How does a small helical protein take hold of a surface that is largely hydrophobic, yet interrupted by polar and charged groups? Burying nonpolar side chains is generally favourable, but their shapes have to fit, and any polar group shut away from water needs a new partner. That was the problem posed by this site on a type II toxin-antitoxin system VapC family toxin from Cytophagales.

The target sequence: MTLMRLWMISRTICKCMKYLLDMHVLLWLLEDDTLIPVETLINLKKPVNRLSVSIVSIWEIGIKQSLGKLSLTRSIQDIINELPNLSIALMPILPTHIIELTKLPFHHHDPFDRLLIAQSLSEGLTVVSKDAYFPLYSISVKWK

The starting binder, a minibinder of 73 residues: NKSKEEYLSKEEIKRRFKDAFKEWLKENPNPSQSDLFKFYMSFLNSVKDDIDDDDLDSTLGDLIILMFTLYYQ

Modelled complex:
């Protein structure tokens, strides 16, 4: 890493970042944030940075709870009610997100992931996710 | 105790969803995204025992995409 790259990275870190959290990162923030890399967690907790979660991720939680594939101590309503306390905005699905989804290449077939990718492209967001498939798309991903 | 032959295919589930959603929209014009979720969960509860676990996550995600595609047409 050159001194110029370190300087450029430092200047970028001072910018306001707009993050889109996937379902797992949201749940980790609510239940056990030690599962999030320290550098990523520090960035998520900076007051200048803006956090969003998609309604798609809320639906994914509800669906998986209904099917017995996800066990949480909180209800969906409790998760939604906690979002303001964490300064997390809840993002709806918009027509522009659906249009972007129709243009998305098929690097994988997970529909929840593909909707998040479409939303990140449409809204200019950085996705926060451990998932190895997100970097295959032309999007900004934070996981470190 | 279901055999594999008794599970609905992804295509059949999508077709049933599309038909039910179009009928539901006639009775529920201009639904909120909360209303859409309630419809989705009601449909899911009606078919969840008929979905092969191997297809489950992909089918459920495909239904979300199908619903919003139809809703915004």
């Amino acid at each position: 890493m050159t001194l110029m790259r370190l300087w450029m990275i430092s200047r970028t870190i001072c910018k306001c970042m707009k993050y889109l959290l996937d379902m797992h990162v949201l749940l980790w923030l609510l239940e056990d944030d030690t599962l999030i890399p320290v550098e990523t967690l520090i960035n998520l907790k900076k007051p200048v940075n803006r956090l969003s979660v998609s309604i798609v991720s809320i639906w994914e939680i509800g669906i998986k709870q209904s099917l017995g594939k996800l066990s949480l101590t909180r209800s969906i309503q409790d998760i939604i009610n906690e979002l303001p306390n964490l300064s997390i905005a809840l993002m709806p699905i918009l027509p522009t997100h659906i249009i972007e989804l129709t243009k998305l290449p098929f690097h994988h077939h997970d529909p929840f992931d593909r909707l998040l990718i479409a939303q990140s492209l449409s809204e200019g967001l950085t996705v926060v996710s451990k998932d190895a498939y997100f970097p295959l798309y032309s999007i900004s991903v934070k996981w470190k | 105790n279901k055999s594999k032959e008794e599970y609905l295919s992804k295509e059949e589930i999508k077709r049933r969803f599309k038909d039910a959603f179009k009928e539901w929209l006639k009775e529920n014009p201009n639904p909120s995204q909360s209303d859409l979720f309630k419809f989705y969960m009601s449909f899911l509860n009606s078919v969840k025992d008929d979905i092969d676990d191997d297809d489950l996550d992909s089918t459920l995600g495909d239904l979300i995409i199908l619903m919003f595609t139809l809703y915004y047409q």

All the structures and changes in binding described here were computed, and none was measured.

The binder faced the target with its second and third helices. Opposite them lay a target helix bearing Trp59, Ile63 and Leu67, a stretch from Pro92 to Ile98, and a patch around Asp110, Pro111 and Phe112. In each round, a script made changes to the template, meaning the best design up to that point.

## Round 1: binder positions 57 and 64

Consider tryptophan in place of Asp57 and leucine in place of Ile64, both in the third helix, which together improved predicted binding. The aspartate had only grazed the target's Lys69. The tryptophan lay against the target's Glu60, Ile63, Lys64 and Phe112 and hydrogen-bonded to its Asp110. An indole plausibly suited this mixed patch, since it offers a broad nonpolar face and an NH donor. Leu64 kept the isoleucine's target partners, Trp59 and Phe112. Both changes entered the template.

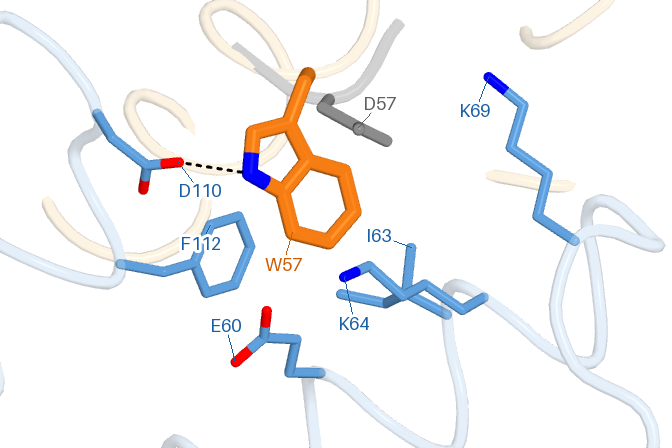
Tryptophan in place of Asp57, with the old side chain in gray, the new one in orange, and the target's Glu60, Ile63, Lys64, Lys69, Asp110 and Phe112 in blue. Throughout, dashed lines are the polar contacts of just the one model drawn; only those that persist from model to model count as bonds in the text.

## Round 2: binder positions 57 and 72

Consider aspartate in place of Trp57 and leucine in place of Tyr72. Relative to the template, predicted affinity was sharply lowered. The aspartate gave up all the indole's contacts and merely brushed the target's Pro111. At the end of the third helix, Tyr72 had hydrogen-bonded to the backbone of the target's Ile93 and rested on Ile93, Leu94 and Pro95, whereas leucine reached only Pro95. Either loss could have mattered, and the template stayed.

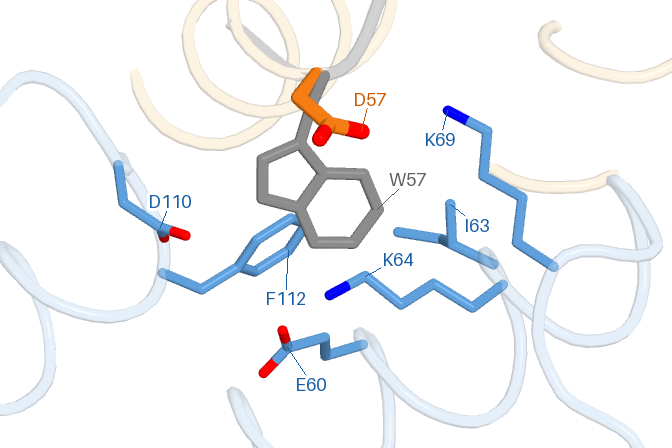
Aspartate in place of Trp57, with the target's Glu60, Ile63, Lys64, Lys69, Asp110 and Phe112.

## Round 3: binder positions 36 and 58

Predicted binding with phenylalanine in place of Leu36 and valine in place of Ser58 improved. In the second helix, Phe36 met the target's Trp59 as the leucine had, but now ring against ring. Val58 settled onto the target's Pro111, which the serine had hardly reached. Better nonpolar contact at either spot might explain the gain, which came even though the binder's Gln33 lost its hydrogen bond to the backbone of the target's Ile93. Both changes were carried forward.

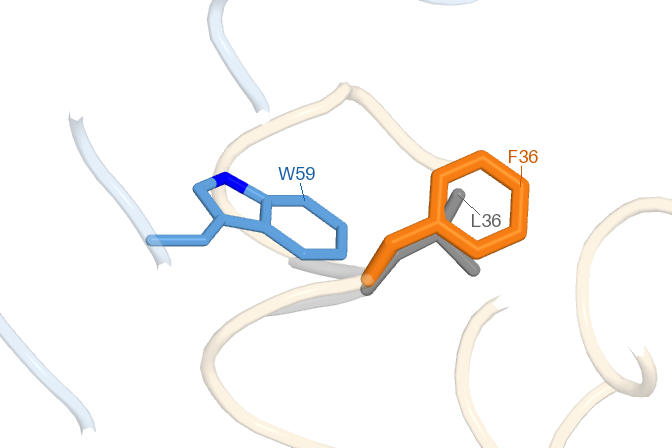
Phenylalanine in place of Leu36, with the target's Trp59.

## Round 4: binder positions 37 and 72

Consider glutamine in place of Phe37 and leucine in place of Tyr72, which greatly worsened modelled binding. Phe37, in the second helix, had covered the target's Trp59 and Gly62, but the polar glutamine kept only Trp59. Leu72 again lacked the backbone hydrogen bond and touched only the target's Pro95. Two aromatic rings had gone at once, so the cost could not be divided between them. Neither change was kept.

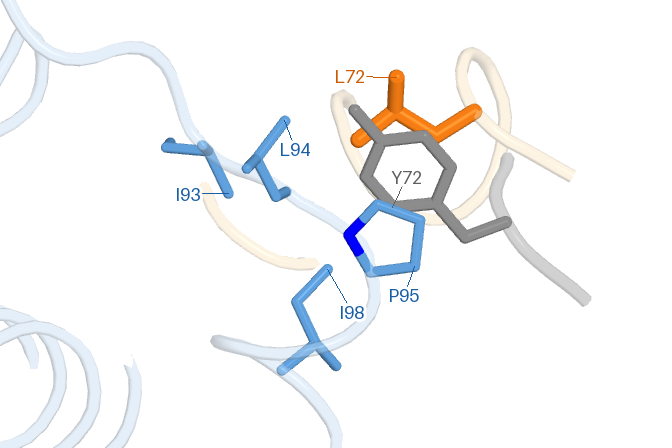
Leucine in place of Tyr72, with the target's Ile93, Leu94, Pro95 and Ile98.

## Round 5: binder positions 61 and 64

Consider methionine in place of Gly61 and valine in place of Leu64. Computed affinity fell far below the template's. Methionine pressed against the target's Pro111 and Phe112, which glycine had only skimmed, and valine still met the target's Trp59 and Phe112. However, the binder's Trp57 lost its hydrogen bond to the target's Asp110. The methionine may have crowded that patch, or the shorter valine may have fitted less well. The pair was discarded.

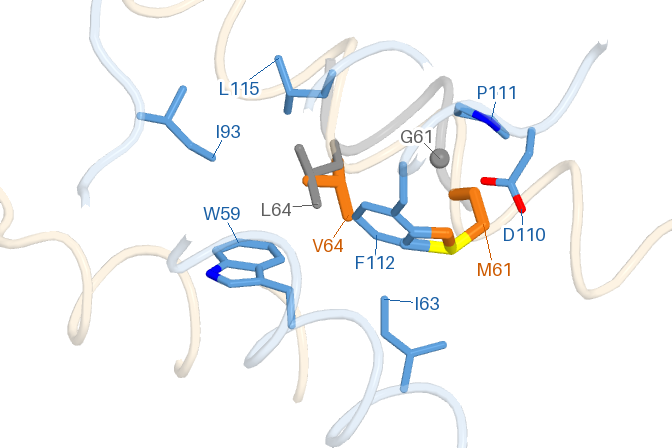
Valine in place of Leu64 and methionine in place of Gly61, with the target's Trp59, Pro111, Phe112 and nearby residues.

## Round 6: binder position 48

Predicted binding with aspartate in place of Lys48 worsened. The lysine, in the second helix, had made only glancing contact with the target's Ser66 and Leu67, and the aspartate made no lasting contact at all. The binder's Leu44 also slipped off the target's Ile63. So light a contact hardly explained the result, though the charge reversal may have played a part. Lys48 remained.

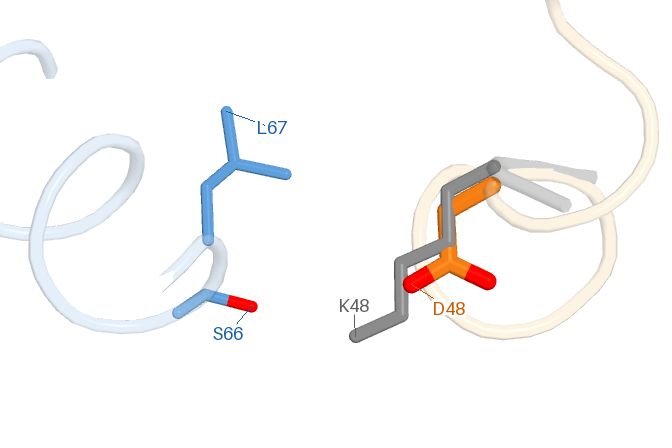
Aspartate in place of Lys48, with the target's Ser66 and Leu67.

## Round 7: binder position 68

Consider methionine in place of Phe68, which left predicted binding about where it was. The phenylalanine, in the third helix, had touched the target's Trp59, Ile93 and Ile98. Methionine let go of Trp59 but kept both isoleucines, suggesting that a flexible nonpolar chain could stand in for the ring. With nothing gained, the template kept Phe68.

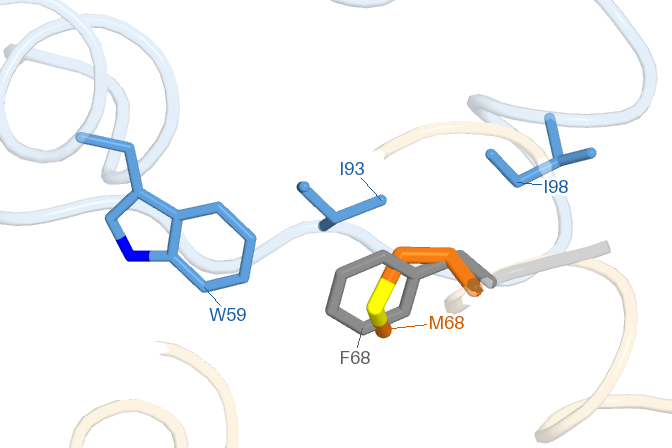
Methionine in place of Phe68, with the target's Trp59, Ile93 and Ile98.

## Round 8: binder positions 41 and 68

Consider asparagine in place of Met41 and valine in place of Phe68. Relative to the template, predicted affinity was neither appreciably raised nor lowered. Position 41, in the second helix, traded nonpolar contact with the target's Ile63 for a hydrogen bond to its Ser66. Valine, small as it was, still reached the target's Ile93 and Ile98, though not Trp59. Both positions seemed tolerant, unless the effects had cancelled. The template was unchanged.

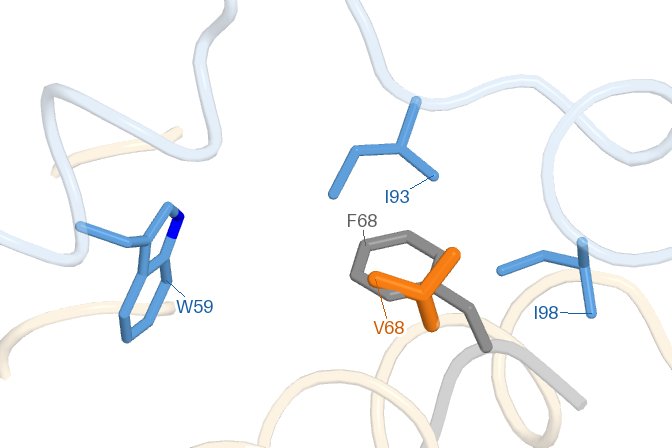
Valine in place of Phe68, with the target's Trp59, Ile93 and Ile98.

## Round 9: binder position 57

Modelled binding with aspartate in place of Trp57, this time on its own, worsened. The hydrogen bond to the target's Asp110 vanished, and close contact with its Glu60, Ile63, Lys64 and Phe112 gave way to faint touches around the patch. This isolated the tryptophan's value. A short carboxylate presumably could neither cover that surface nor donate a hydrogen bond to another carboxylate. Trp57 stayed.

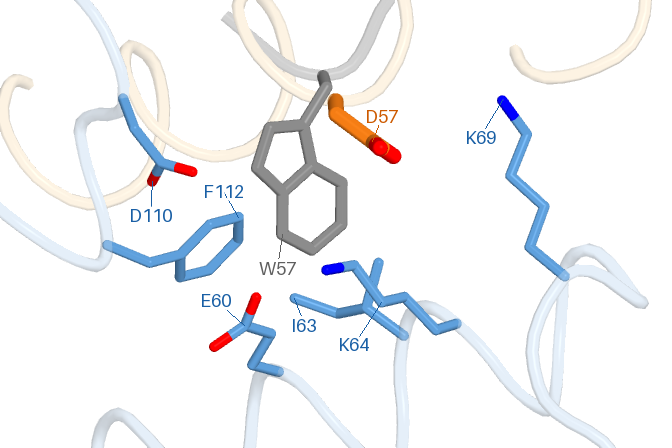
Aspartate in place of Trp57, with the target's Glu60, Ile63, Lys64, Lys69, Asp110 and Phe112.

## Round 10: binder positions 68 and 72

Consider isoleucine in place of Phe68 and arginine in place of Tyr72, which weakened predicted binding. Of the phenylalanine's target partners, Ile68 retained only Ile93. Arg72 lay against the target's Pro95 but, despite its many donors, did not reproduce the backbone hydrogen bond. Since position 68 had tolerated other nonpolar residues, the tyrosine looked the likelier loss, though this pairing could not prove it. Neither change was adopted.

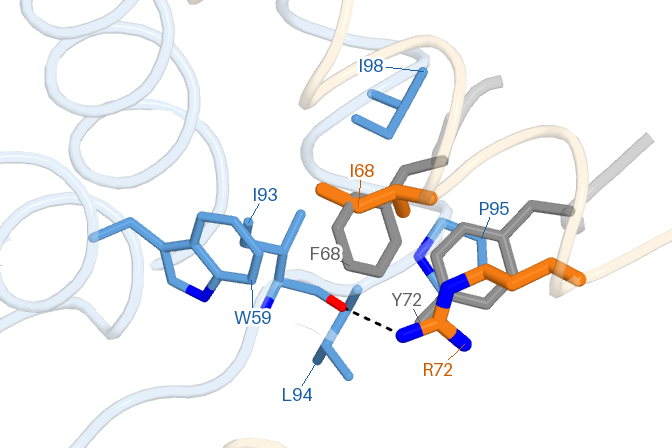
Arginine in place of Tyr72 and isoleucine in place of Phe68, with the target's Trp59, Ile93, Leu94, Pro95 and Ile98.

## Round 11: binder positions 44 and 60

Consider phenylalanine in place of both Leu44 and Leu60. Against the template, computed affinity was lowered. In the second helix, Phe44 extended the leucine's contact with the target's Ile63 to Ser66 and Leu67. In the third, Phe60 remained at the fringe, just brushing the target's Ile63 and Phe112. The binder's Phe37 shifted from the target's Gly62 toward Ile76, so the added bulk may have disturbed the fit, but the contacts gave no clear explanation. Both leucines stayed.

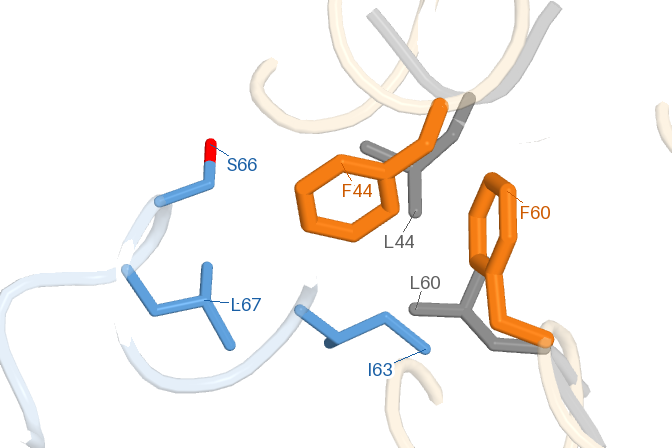
Phenylalanine in place of Leu44 and of Leu60, with the target's Ile63, Ser66 and Leu67.

## Round 12: binder positions 64 and 68

Predicted binding with alanine in place of Leu64 and arginine in place of Phe68 worsened drastically. The complex could not be modelled reliably, so the new contacts were unknown. The original residues had shared the target's Trp59, with Leu64 also reaching Phe112 and Phe68 reaching Ile93 and Ile98. One could suspect a cavity left by alanine, a charge forced among nonpolar groups, or both. The template stood.

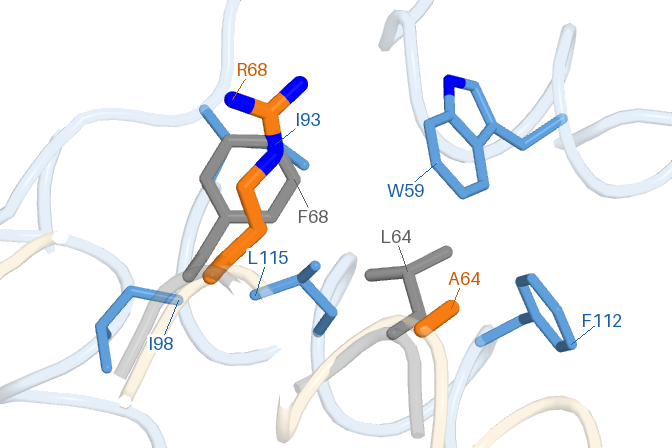
Arginine in place of Phe68 and alanine in place of Leu64, with the target's Trp59, Ile93, Ile98, Phe112 and Leu115.

## Round 13: binder positions 62 and 72

Consider proline in place of Asp62 and phenylalanine in place of Tyr72, which severely weakened modelled binding. The aspartate had only skirted the target's Pro111, and proline made no stable contact. Phe72 lay along the target's Leu94, Pro95 and Ile98 but had no hydroxyl for the backbone of Ile93. The binder's Trp57 also lost its hydrogen bond, perhaps because proline distorted the third helix. The missing hydroxyl therefore could not be singled out. Both changes were dropped.

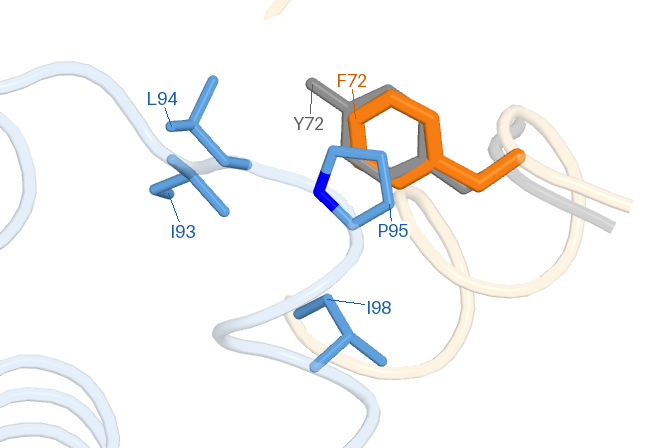
Phenylalanine in place of Tyr72, with the target's Ile93, Leu94, Pro95 and Ile98.

## Round 14: binder positions 60 and 62

Consider alanine in place of Leu60 and glutamine in place of Asp62. Predicted affinity stayed about level with the template's. Before and after, position 60 made only slight contact near the target's Ile63 and Phe112, and position 62 near its Pro111. Apparently neither side chain contributed much, and the charge at position 62 was dispensable. The template did not change.

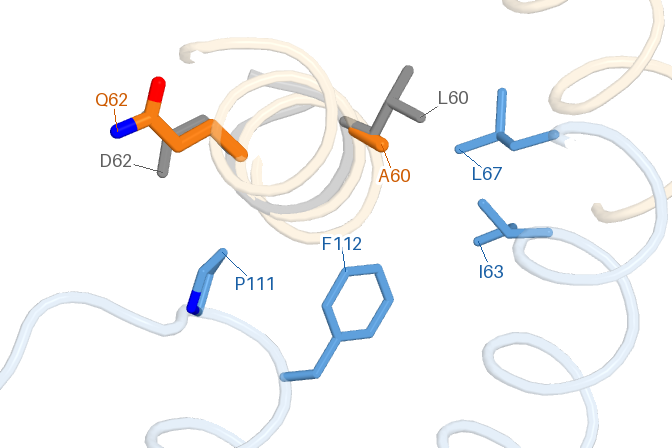
Alanine in place of Leu60 and glutamine in place of Asp62, with the target's Ile63, Leu67, Pro111 and Phe112.

## Round 15: binder position 33

Computed binding with tyrosine in place of Gln33 improved. The glutamine, near the start of the second helix, had by now only loose contact with the target's Ile55, Trp59, Pro92 and Ile93. Tyrosine rested against Ile55 and Pro92 and restored the hydrogen bond to the Ile93 backbone. Its rigid ring probably covered nonpolar surface while holding the hydroxyl in position. Tyr33 joined the template.

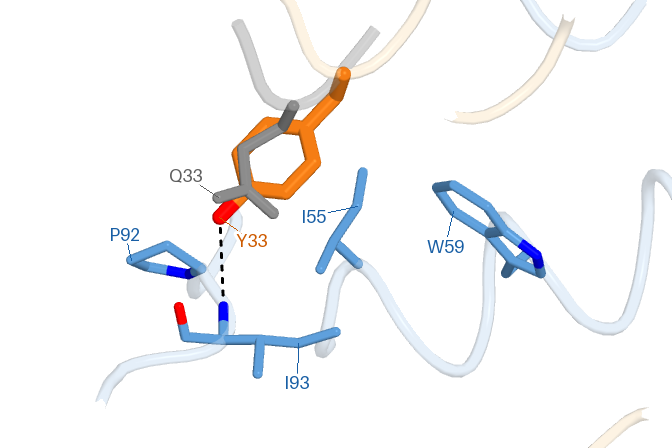
Tyrosine in place of Gln33, with the target's Ile55, Trp59, Pro92 and Ile93.

## Round 16: binder positions 36 and 57

Consider leucine in place of Phe36 and aspartate in place of Trp57, which made predicted binding much worse. Leucine now scarcely reached the target's Trp59, where the ring had sat, and aspartate again forfeited the indole's broad contact and its bond to the target's Asp110. The drop exceeded that for aspartate alone, hinting that Phe36 helped too, although the template had changed in between. Both aromatic residues were retained.

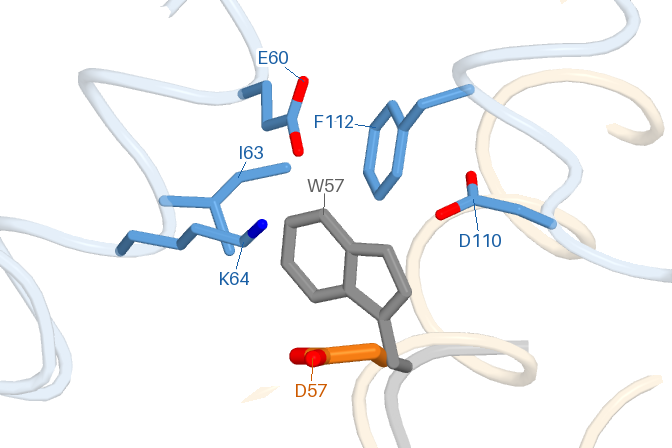
Aspartate in place of Trp57, with the target's Glu60, Ile63, Lys64, Asp110 and Phe112.

## Round 17: binder position 60

Consider phenylalanine in place of Leu60. Relative to the template, modelled affinity was essentially unmoved. The leucine had come to lean on the target's Phe112, and the ring turned to its Ile63 and Leu67 instead, apparently an even trade. That cast suspicion on Phe44, or on the two rings together, for the loss in round 11. Leu60 stayed.

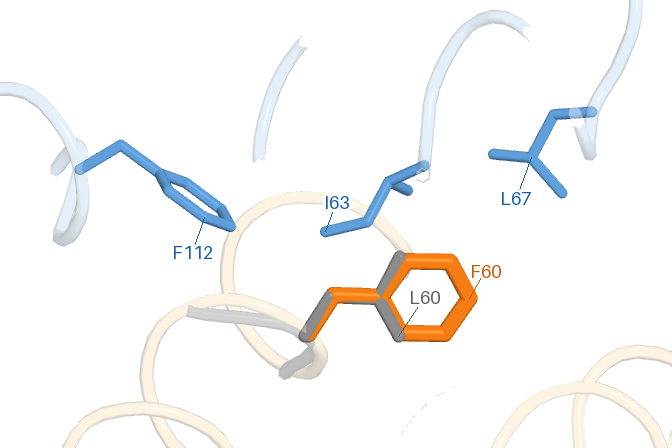
Phenylalanine in place of Leu60, with the target's Ile63, Leu67 and Phe112.

## Round 18: binder position 64

Predicted binding with valine in place of Leu64 worsened. Both residues met the target's Trp59 and Phe112, so the partners alone did not explain it, although the binder's Leu60 lost touch with Phe112. Valine is shorter and branches next to the backbone, so it may have filled the space between the rings less well or suited the helix less. Leu64 was kept.

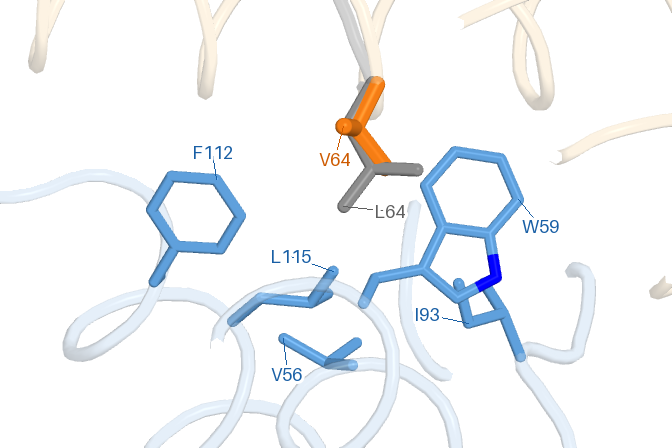
Valine in place of Leu64, with the target's Val56, Trp59, Ile93, Phe112 and Leu115.

## Round 19: binder positions 61 and 64

Consider alanine in place of Gly61 and isoleucine in place of Leu64, which greatly reduced predicted binding. Alanine made firmer contact than glycine with the target's Pro111, and isoleucine kept the target's Trp59 and Phe112. As in round 5, a side chain at position 61 came with a beta-branched residue at 64, and the loss exceeded that for valine alone. Space at position 61 may have been tight, but it was never tested separately. Neither change was kept.

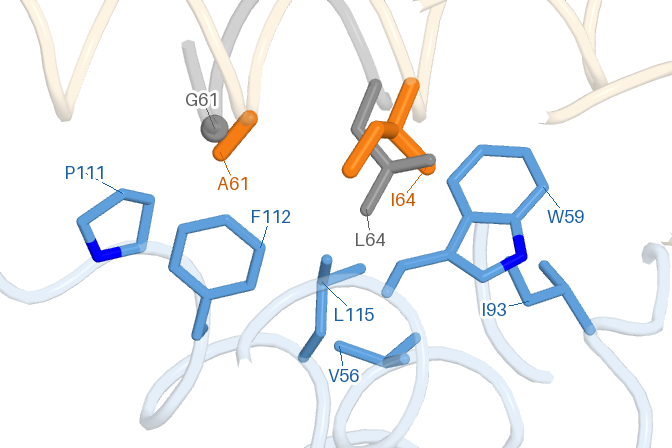
Isoleucine in place of Leu64 and alanine in place of Gly61, with the target's Trp59, Pro111, Phe112 and nearby residues.

## What the predictions favoured

The best design was the one from round 15, carrying Tyr33, Phe36, Trp57, Val58 and Leu64. It was predicted to bind far better than the starting binder, and its interface was modelled with confidence.

Its sequence: NKSKEEYLSKEEIKRRFKDAFKEWLKENPNPSYSDFFKFYMSFLNSVKDDIDDDDLWVTLGDLLILMFTLYYQ

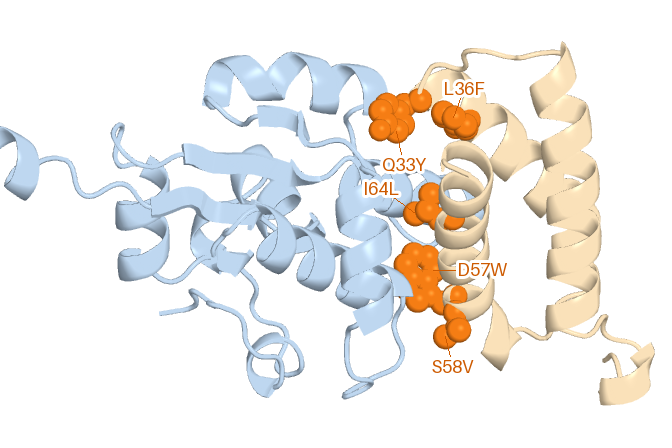
The whole final complex, with the target in pale blue, the binder in pale orange, and the side chains that differ from the start as orange spheres.

The predictions favoured a binder that surrounded the target's Trp59 with nonpolar side chains, here Phe36, Phe37, Tyr40, Leu64, Met67, and flanked them with aromatic residues able to hydrogen-bond. The clearest preferences were for tryptophan at binder position 57, spanning the target's Ile63 and Phe112 while bonding to Asp110, for tyrosine at 33, bonding to the target's Ile93 backbone, and for leucine over valine at 64. The binder's Tyr72 bonded to that same backbone, and every design lacking it fared worse, though always with a second change. Support for Phe36, Phe37, Val58 and Gly61 likewise came only from paired changes.

Binder position 60 accepted small or large nonpolar residues, 68 tolerated methionine or valine, and 41 and 62 appeared to accept polar amides. The predictions argued against aspartate at 48 or 57 and, less directly, against small or beta-branched residues at 64, arginine at 68, proline within the third helix, and added bulk at 44 or 61. What this target seemed to want was a close nonpolar fit, with hydrogen-bonding groups held where its own polar groups could meet them.